# Interface mutations in a minibinder against D-ribose pyranase

Target, D-ribose pyranase from Mycoplasmatota: MFKNAKHLLNSKLNSLIAQLGHFDEITISDAGLPIPKDPSIKVIDLSLIEGIPSFQDVVNAIVENLAIEEMIFASEIKEFNPKNYNQFEKTDIKIRFVNHEEFKQRTHHSKAIIRTGEQTPYANVILICGVNF

Starting minibinder, 93 residues: SDEILRRFRALSRAFLEVRRSPEKSRKEKKRAETVISRERLRVAESEEFRRAIRRMFGLSEEEARRLVEMVKEVIRRQLEKRGISFDEILRSL

Modelled complex:
């Protein structure tokens, strides 16, 4: 289990974060989310083995190092994966839900998809970047 | 380096693909799963893998050793679900 968010910021992630601007989108995905075939979308595969790194660890590392204005989840996460959603119920970040099919279509707007080793269902989030100071 | 991580990920994908294969008997699956997992454990035990893990995740030596133990535990659980002895493979390395 990772407890220090800095441990997930390899050179590819750091380069991505430096290039992101206001309203840019990135997806953090479980191991099963379909990856768009559009070659302009950067894929950063952090997965090592089933479950590692977890969705929670990767999201926590990103939101500690990037200003996020809004999070979009598939609404199914609330019923089928509350463990991975519940950590965000007390956040000040705006949260929106769409159904899983709409979620998958929305990932085509992401500049990057960061793939985790997460094996539990619907553990995906689209992050809309805020303003960095 | 990136090469040992790519090899480890490829072995992990191969393990799952064997498990899902419709054309292999249960015994054929277990043999392939065992062979793949012996190689995964050999890689996981290597100093090169640990160094690659340290670079990928920005970890201390102690943290990387702990992550390697977590990786081995995942392999152990996968094998136990298949009735394959983790300990026998580990002793054979």
């Amino acid at each position: 289990m990772f407890k220090n968010a800095k441990h997930l910021l390899n050179s590819k992630l750091n380069s991505l974060i430096a290039q992101l601007g206001h309203f840019d989108e990135i997806t953090i995905s479980d191991a099963g989310l379909p990856i768009p075939k559009d070659p302009s979308i950067k894929v950063i595969d952090l997965s090592l083995i089933e479950g590692i790194p977890s969705f929670q660890d990767v999201v926590n590392a990103i939101v500690e190092n990037l200003a996020i204005e809004e999070m979009i989840f598939a609404s199914e996460i609330k019923e089928f994966n509350p463990k991975n959603y519940n950590q965000f119920e007390k956040t000040d970040i705006k949260i929106r839900f769409v159904n899983h099919e709409e979620f998958k279509q929305r990932t085509h707007h992401s500049k990057a998809i960061i793939r985790t080793g997460e094996q539990t269902p619907y553990a995906n989030v689209i992050l809309i970047c805020g303003v960095n100071f | 380096s990136d090469e040992i991580l790519r090899r480890f990920r490829a072995l992990s994908r191969a393990f799952l693909e064997v498990r899902r294969s419709p054309e292999k008997s249960r015994k054929e699956k277990k043999r392939a799963e065992t062979v793949i997992s012996r190689e995964r454990l050999r890689v996981a035990e290597s100093e090169e893998f640990r160094r690659a893990i340290r670079r990928m995740f920005g970890l201390s030596e102690e943290e990387a050793r702990r992550l390697v133990e977590m990786v081995k535990e995942v392999i152990r659980r996968q094998l136990e679900k298949r009735g394959i002895s983790f300990d026998e493979i580990l002793r054979s390395l």

## The site

The binder faced helix residues Lys6, His7 and Leu8 of the target, strand residue Asp45, and loop residues that included Met1, Phe2, Leu9, Asn10 and the run from Leu46 to Pro53. Much of this surface is greasy, with a few charged and polar groups among the nonpolar ones. On the binder, helices 1, 3 and 4 and the loop at residues 57 to 59 supplied the contacts. The structures and the outcomes alike are model predictions, and no experiment has checked any of them.

Each candidate below was compared with the current lead, which at first was the starting design.

## Helices 1 and 4 and the Phe57 loop

The first candidate carried two mutations: threonine in place of Arg9 and leucine in place of Val74. The Arg9 side chain hydrogen-bonded to the backbone of target Asp45 and Ser47, while Val74 packed on target Ile49 and Ile52. The pair was predicted to diminish binding greatly, and the starting design stayed in the lead. Thr9 packed on target Leu48, and Leu74 kept both of Val74's contacts. The lost hydrogen bonds may have contributed, but the pair could not be separated here.

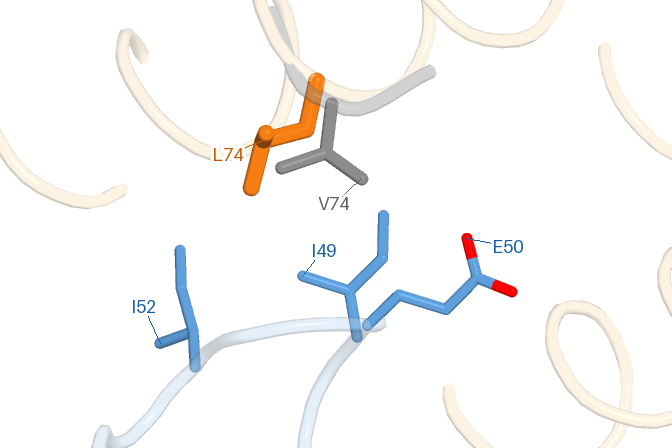
Close-up of leucine in place of Val74, with the old side chain in gray, the new one in orange and target residues Ile49, Glu50 and Ile52 in blue. Each close-up shows one of several predicted models, with close polar atoms joined by dashes; the text goes by what most predictions agree on, which may be fewer bonds.

The next candidate had arginine in place of Phe57, a loop residue whose ring packed on target Leu8, Leu48 and Pro53. This single mutation was predicted to diminish binding severely, so the lead did not change. The model gave no reliable placement for Arg57. A charged side chain probably suited this nonpolar pocket poorly.

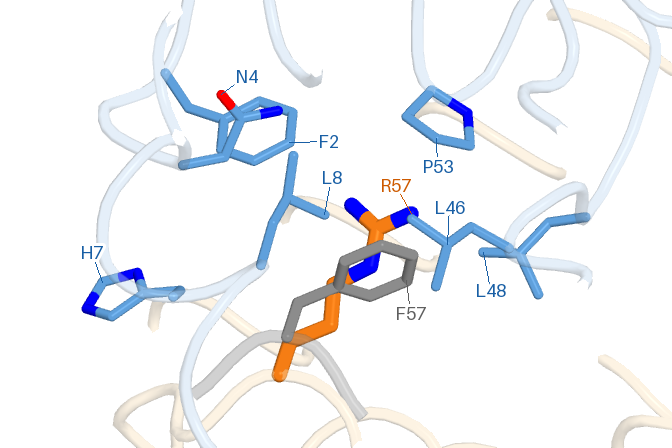
Close-up of arginine in place of Phe57, with target residues including His7, Leu8, Leu48 and Pro53.

Threonine in place of Arg9 was then tried alone, removing the same hydrogen bonds to the backbone of Asp45 and Ser47. Predicted binding was essentially unchanged, and the starting design remained the lead. Thr9 again packed on Leu48, and binder Leu67 gained a contact with target Ile52. This new packing may have offset the lost hydrogen bonds. The result also shifts suspicion for the first candidate's loss toward leucine at position 74, or toward the combination.

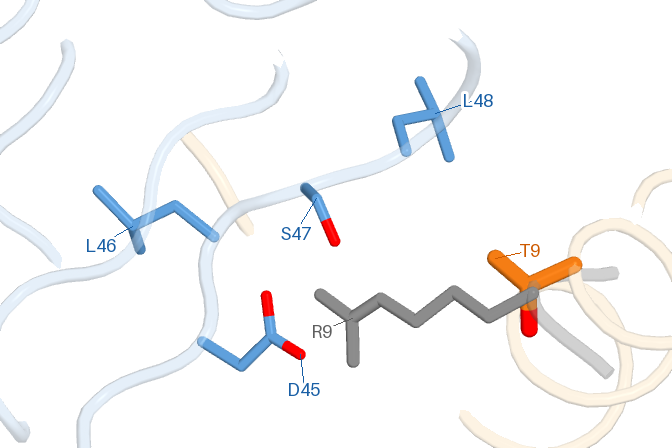
Close-up of threonine in place of Arg9, with target residues Asp45, Leu46, Ser47 and Leu48.

## Helix 1 with helices 3 and 4

One candidate combined arginine in place of Ser12 with threonine in place of Met56. Ser12 made only slight contact with target Leu48 and Ile49; Met56, on helix 3, packed on target Leu46. Together the mutations were predicted to diminish binding, and the lead held. Arg12 formed a salt bridge with target Glu50, but Thr56 lost Leu46 and only grazed Asn10. The shorter, more polar threonine may have cost more than the new charge pair returned.

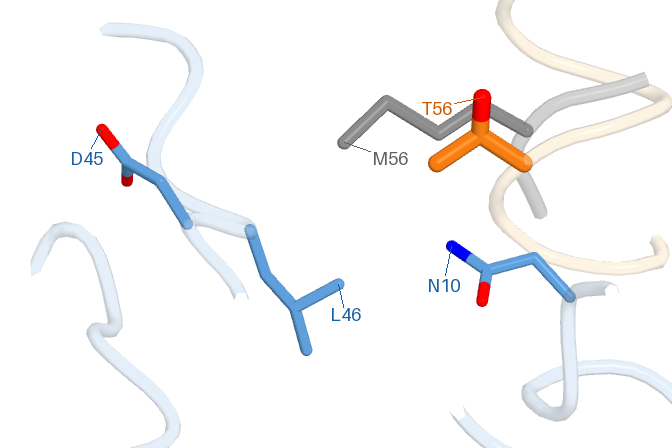
Close-up of threonine in place of Met56, with target residues Asn10, Asp45 and Leu46.

Another pair put lysine in place of Ser12 and phenylalanine in place of Val71. Ser12 was the same marginal neighbor of Leu48 and Ile49, and Val71 packed on Ile49 from helix 4. The candidate was predicted to diminish binding greatly, leaving the lead as it was. Its pose was too uncertain for contacts to be read. The bulk of phenylalanine is one possible cause, though lysine cannot be excluded.

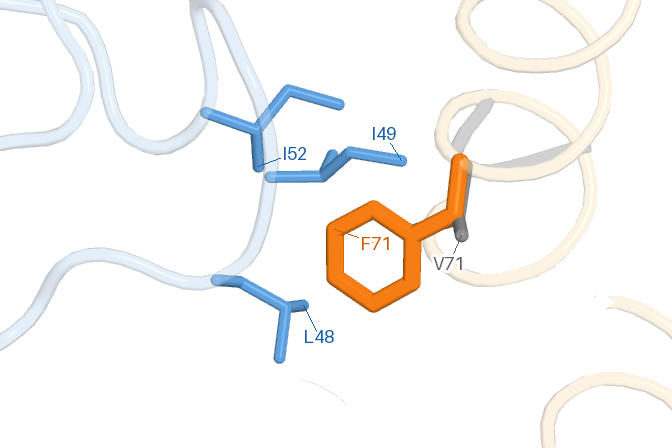
Close-up of phenylalanine in place of Val71, laid onto the earlier design's pose, with target residues Leu48, Ile49 and Ile52.

The following candidate had threonine in place of Phe8 and leucine in place of Phe49. Phe8 packed on target Leu48 and Ile49, whereas Phe49 had no lasting contact with the target. The pair was predicted to diminish binding, and it was not carried forward. Thr8 kept Leu48 but lost Ile49, and Arg9 dropped its hydrogen bond to the backbone of Asp45. The loss of a large aromatic at position 8 is the likelier reason, since residue 49 still touched nothing on the target.

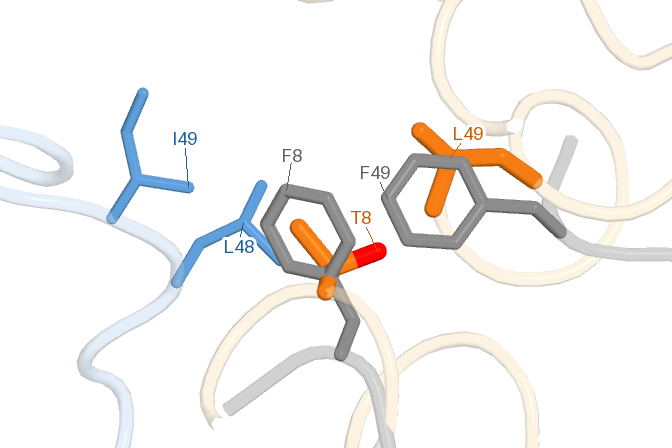
Close-up of threonine in place of Phe8 and leucine in place of Phe49, with target residues Leu48 and Ile49.

Positions 12 and 56 then changed together again, with asparagine in place of Ser12 and leucine in place of Met56. The old residues were the slight contact to Leu48 and Ile49 and the packing on Leu46. This candidate was predicted to boost binding and became the current lead. The Asn12 side chain hydrogen-bonded to the backbone of Leu48 and packed on Ile49. Leu56 stayed on Leu46, and its backbone hydrogen-bonded to Asn10. Added polar contacts with retained packing may explain the gain, which cannot be divided between the two.

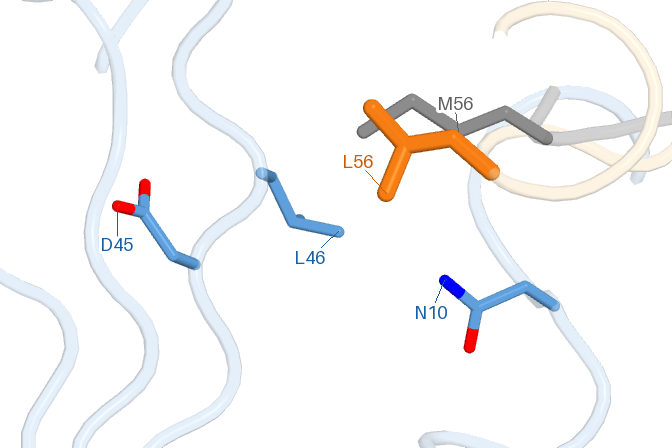
Close-up of leucine in place of Met56, with target residues Asn10, Asp45 and Leu46.

## Helix 3, the loop and helix 4

Two acidic residues came next: glutamate in place of Ile53, which packed on target Leu48, and glutamate in place of Met70, which packed on target Met1 and Ile52. The pair was predicted to boost binding and was carried forward as the new lead. Yet both glutamates only skimmed their predecessors' partners, and contacts by Phe57, Glu63 and Arg66 were lost as well. Arg9 gained a hydrogen bond to Ser47, but overall the contacts do not explain the improvement.

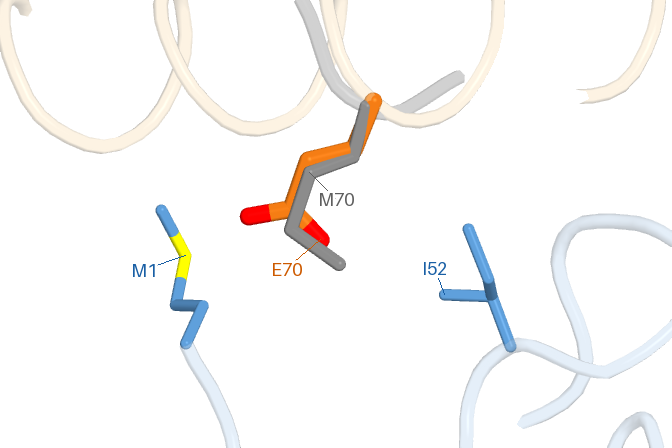
Close-up of glutamate in place of Met70, with target residues Met1 and Ile52.

Proline in place of Gly58 was tested by itself. In the lead, this loop glycine made little contact with target His7. The mutation was predicted to boost binding, and the candidate became the current lead. Pro58 packed on His7, Leu9 and Asn10, and Glu63 recovered its contact with His7. Proline's ring probably offered a nonpolar surface that glycine lacks.

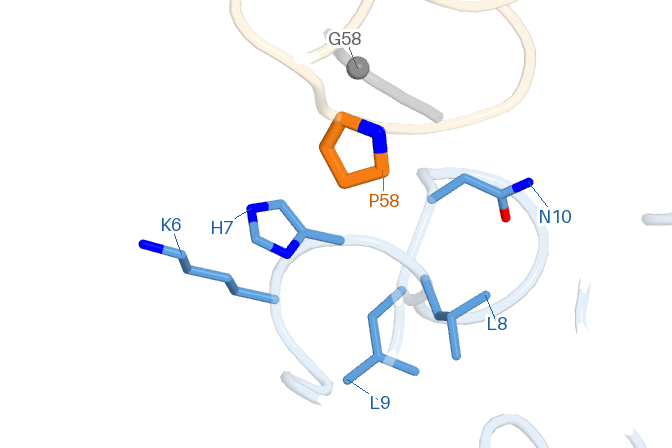
Close-up of proline in place of Gly58, with target residues Lys6, His7, Leu8, Leu9 and Asn10.

## Helix 1 and the valines of helix 4

The next pair was proline in place of Asn12 and alanine in place of Val71. Asn12 held the backbone of Leu48 and packed on Ile49, which Val71 also contacted. Predicted binding was greatly diminished, and the lead stayed put. No dependable pose emerged. Proline cannot supply asparagine's side-chain hydrogen bond and tends to disrupt helices, but alanine's smaller size may also have mattered.

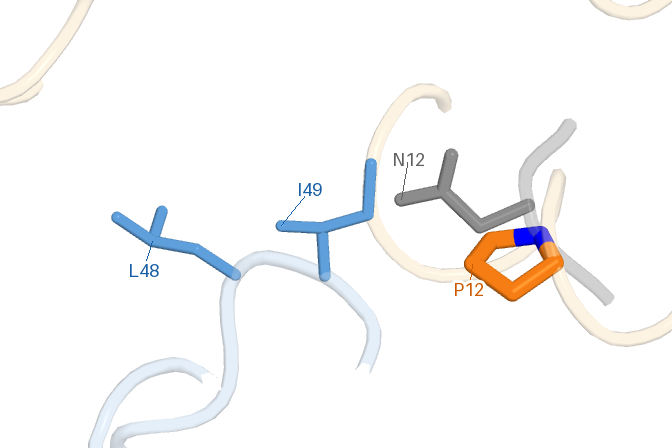
Close-up of proline in place of Asn12, laid onto the earlier design's pose, with target residues Leu48 and Ile49.

Asparagine in place of Arg9 was joined by tyrosine in place of Val74. By now Arg9 formed a salt bridge with target Asp45 as well as hydrogen bonds to Ser47 and to the backbone of both residues; Val74 packed on Ile49 and Ile52. The pair was predicted to diminish binding severely, and the lead was retained. The model could not place the variant with confidence. Losing arginine's charge and adding tyrosine's bulk are both plausible causes.

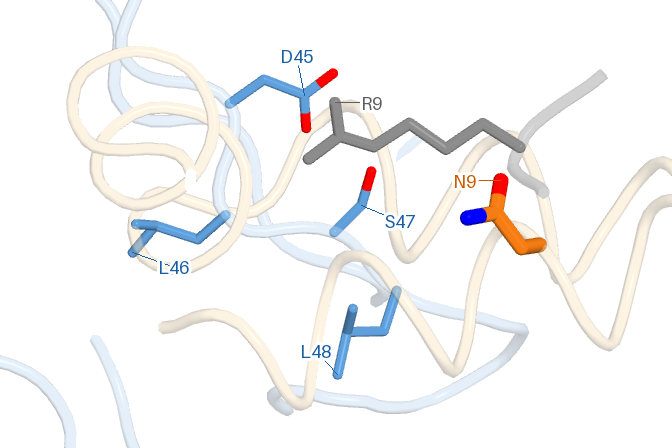
Close-up of asparagine in place of Arg9, laid onto the earlier design's pose, with target residues Asp45, Leu46, Ser47 and Leu48.

Phenylalanine in place of Val71 returned, this time with aspartate in place of Ser1. Ser1 had no steady target contact, while Val71 packed on Ile49. The candidate was predicted to diminish binding, so nothing was carried forward. Phe71 reached Leu48, Ile49 and Ile52, but Arg9 lost its salt bridge with Asp45 and its hydrogen bond to Ser47. The larger ring may have gained packing at the expense of those polar contacts.

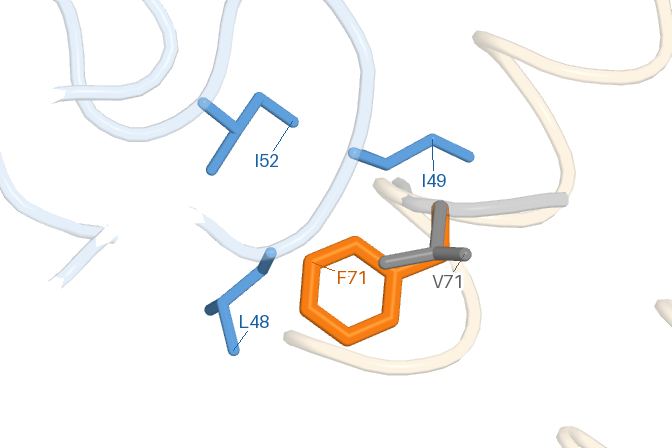
Close-up of phenylalanine in place of Val71, with target residues Leu48, Ile49 and Ile52.

## The loop, helix 3 and helix 4 revisited

Leucine in place of Pro58 was paired with alanine in place of Val71. Pro58 packed on His7, Leu9 and Asn10, and Val71 on Ile49. Together they were predicted to diminish binding greatly, and the lead survived. Leu58 kept only Asn10, Ala71 barely reached Ile49, and contacts by Arg9, Glu63 and Val74 also disappeared. Alanine's small size plausibly contributed, alongside the poorer fit at position 58.

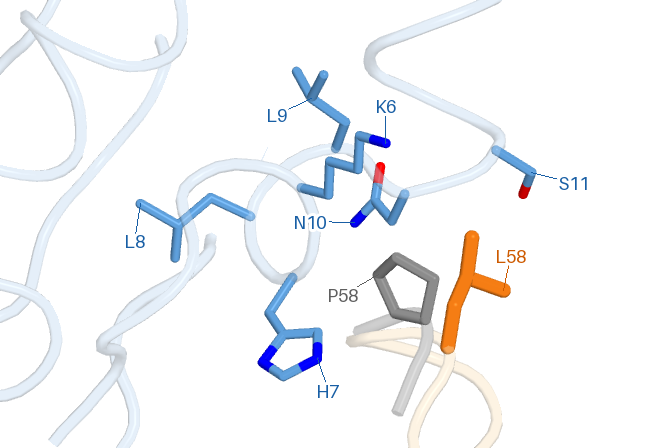
Close-up of leucine in place of Pro58, with target residues including His7, Leu9 and Asn10.

Phenylalanine in place of Leu56 came with threonine in place of Val71. Leu56 packed on Leu46 and hydrogen-bonded to Asn10 through its backbone; Val71 packed on Ile49. The candidate was predicted to diminish binding greatly and was set aside. Phe56 kept Leu46 but not its own bond to Asn10, which Arg55's backbone took up instead. Thr71 made only faint contact, and Arg9 lost its salt bridge with Asp45. Threonine's added polarity may have weakened the nonpolar contact, though either mutation could be responsible.

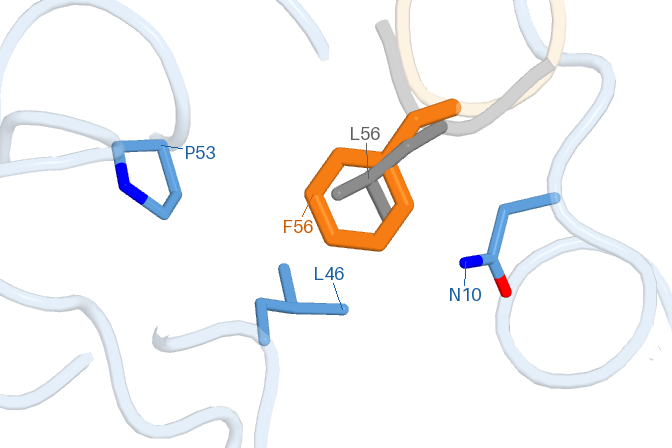
Close-up of phenylalanine in place of Leu56, with the old binder laid onto the new pose and target residues Asn10, Leu46 and Pro53.

Two aromatics entered the loop: tyrosine in place of Pro58 and phenylalanine in place of Leu59. Pro58 covered His7, Leu9 and Asn10, and Leu59 packed on His7. This pair was predicted to diminish binding severely, and the lead was unchanged. Neither new residue had a trustworthy placement. Excess bulk is a reasonable suspicion, but the mutations were not separated.

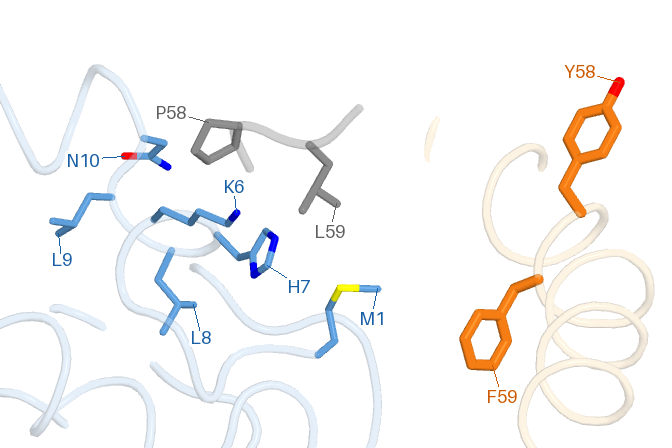
Close-up of tyrosine in place of Pro58 and phenylalanine in place of Leu59, laid onto the earlier design's pose, with target residues including His7, Leu9 and Asn10.

Finally, tryptophan was placed at two helix 4 positions, in place of Arg66 and in place of Ile75. Arg66 scarcely met target Met1, whereas Ile75 packed on Ile49. The double mutant was predicted to diminish binding greatly and was rejected. Its contacts could not be assigned reliably. Tryptophan may have been too large for one or both sites.

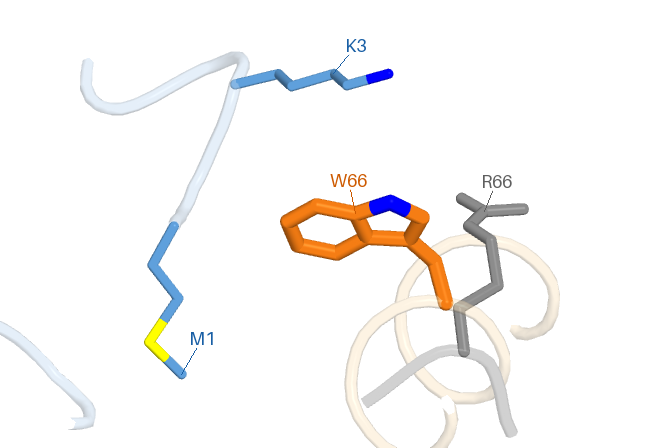
Close-up of tryptophan in place of Arg66, with target residues Met1 and Lys3.

The best design was therefore the lead established by proline at position 58. It also carried Asn12, Glu53, Leu56 and Glu70, and was predicted to bind far better than the starting design.

Final binder sequence: SDEILRRFRALNRAFLEVRRSPEKSRKEKKRAETVISRERLRVAESEEFRRAERRLFPLSEEEARRLVEEVKEVIRRQLEKRGISFDEILRSL

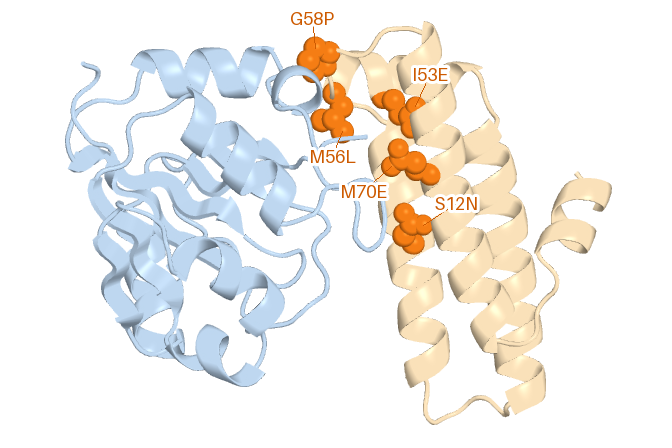
The whole final complex, with the target in pale blue, the binder in pale orange and the side chains that differ from the start as orange spheres.

## What this target wants from a binder

The predictions favor a nonpolar core around target Leu46, Leu48, Ile49 and Ile52. Phe57 is the clearest requirement, since arginine there was harmful on its own. An aromatic at position 8 also appears useful. On helix 4, valine is favored at positions 71 and 74: every larger, smaller or more polar substitute tried there came in a losing candidate, though always with a partner mutation. Ile75 is best kept too, with the same caution.

Around that core, the predictions favor asparagine at position 12, reaching the backbone of Leu48, and leucine at position 56, against Leu46 and Asn10. Arg9 can pair with Asp45, although threonine was tolerated there in the starting design. Proline at position 58 has the best support, having helped alone beside His7, Leu9 and Asn10. Glutamates at positions 53 and 70 were favored as a pair, for reasons the contacts leave open. The main things to avoid are charge in the Phe57 pocket, proline within helix 1, and added bulk where valine or the compact loop already fits.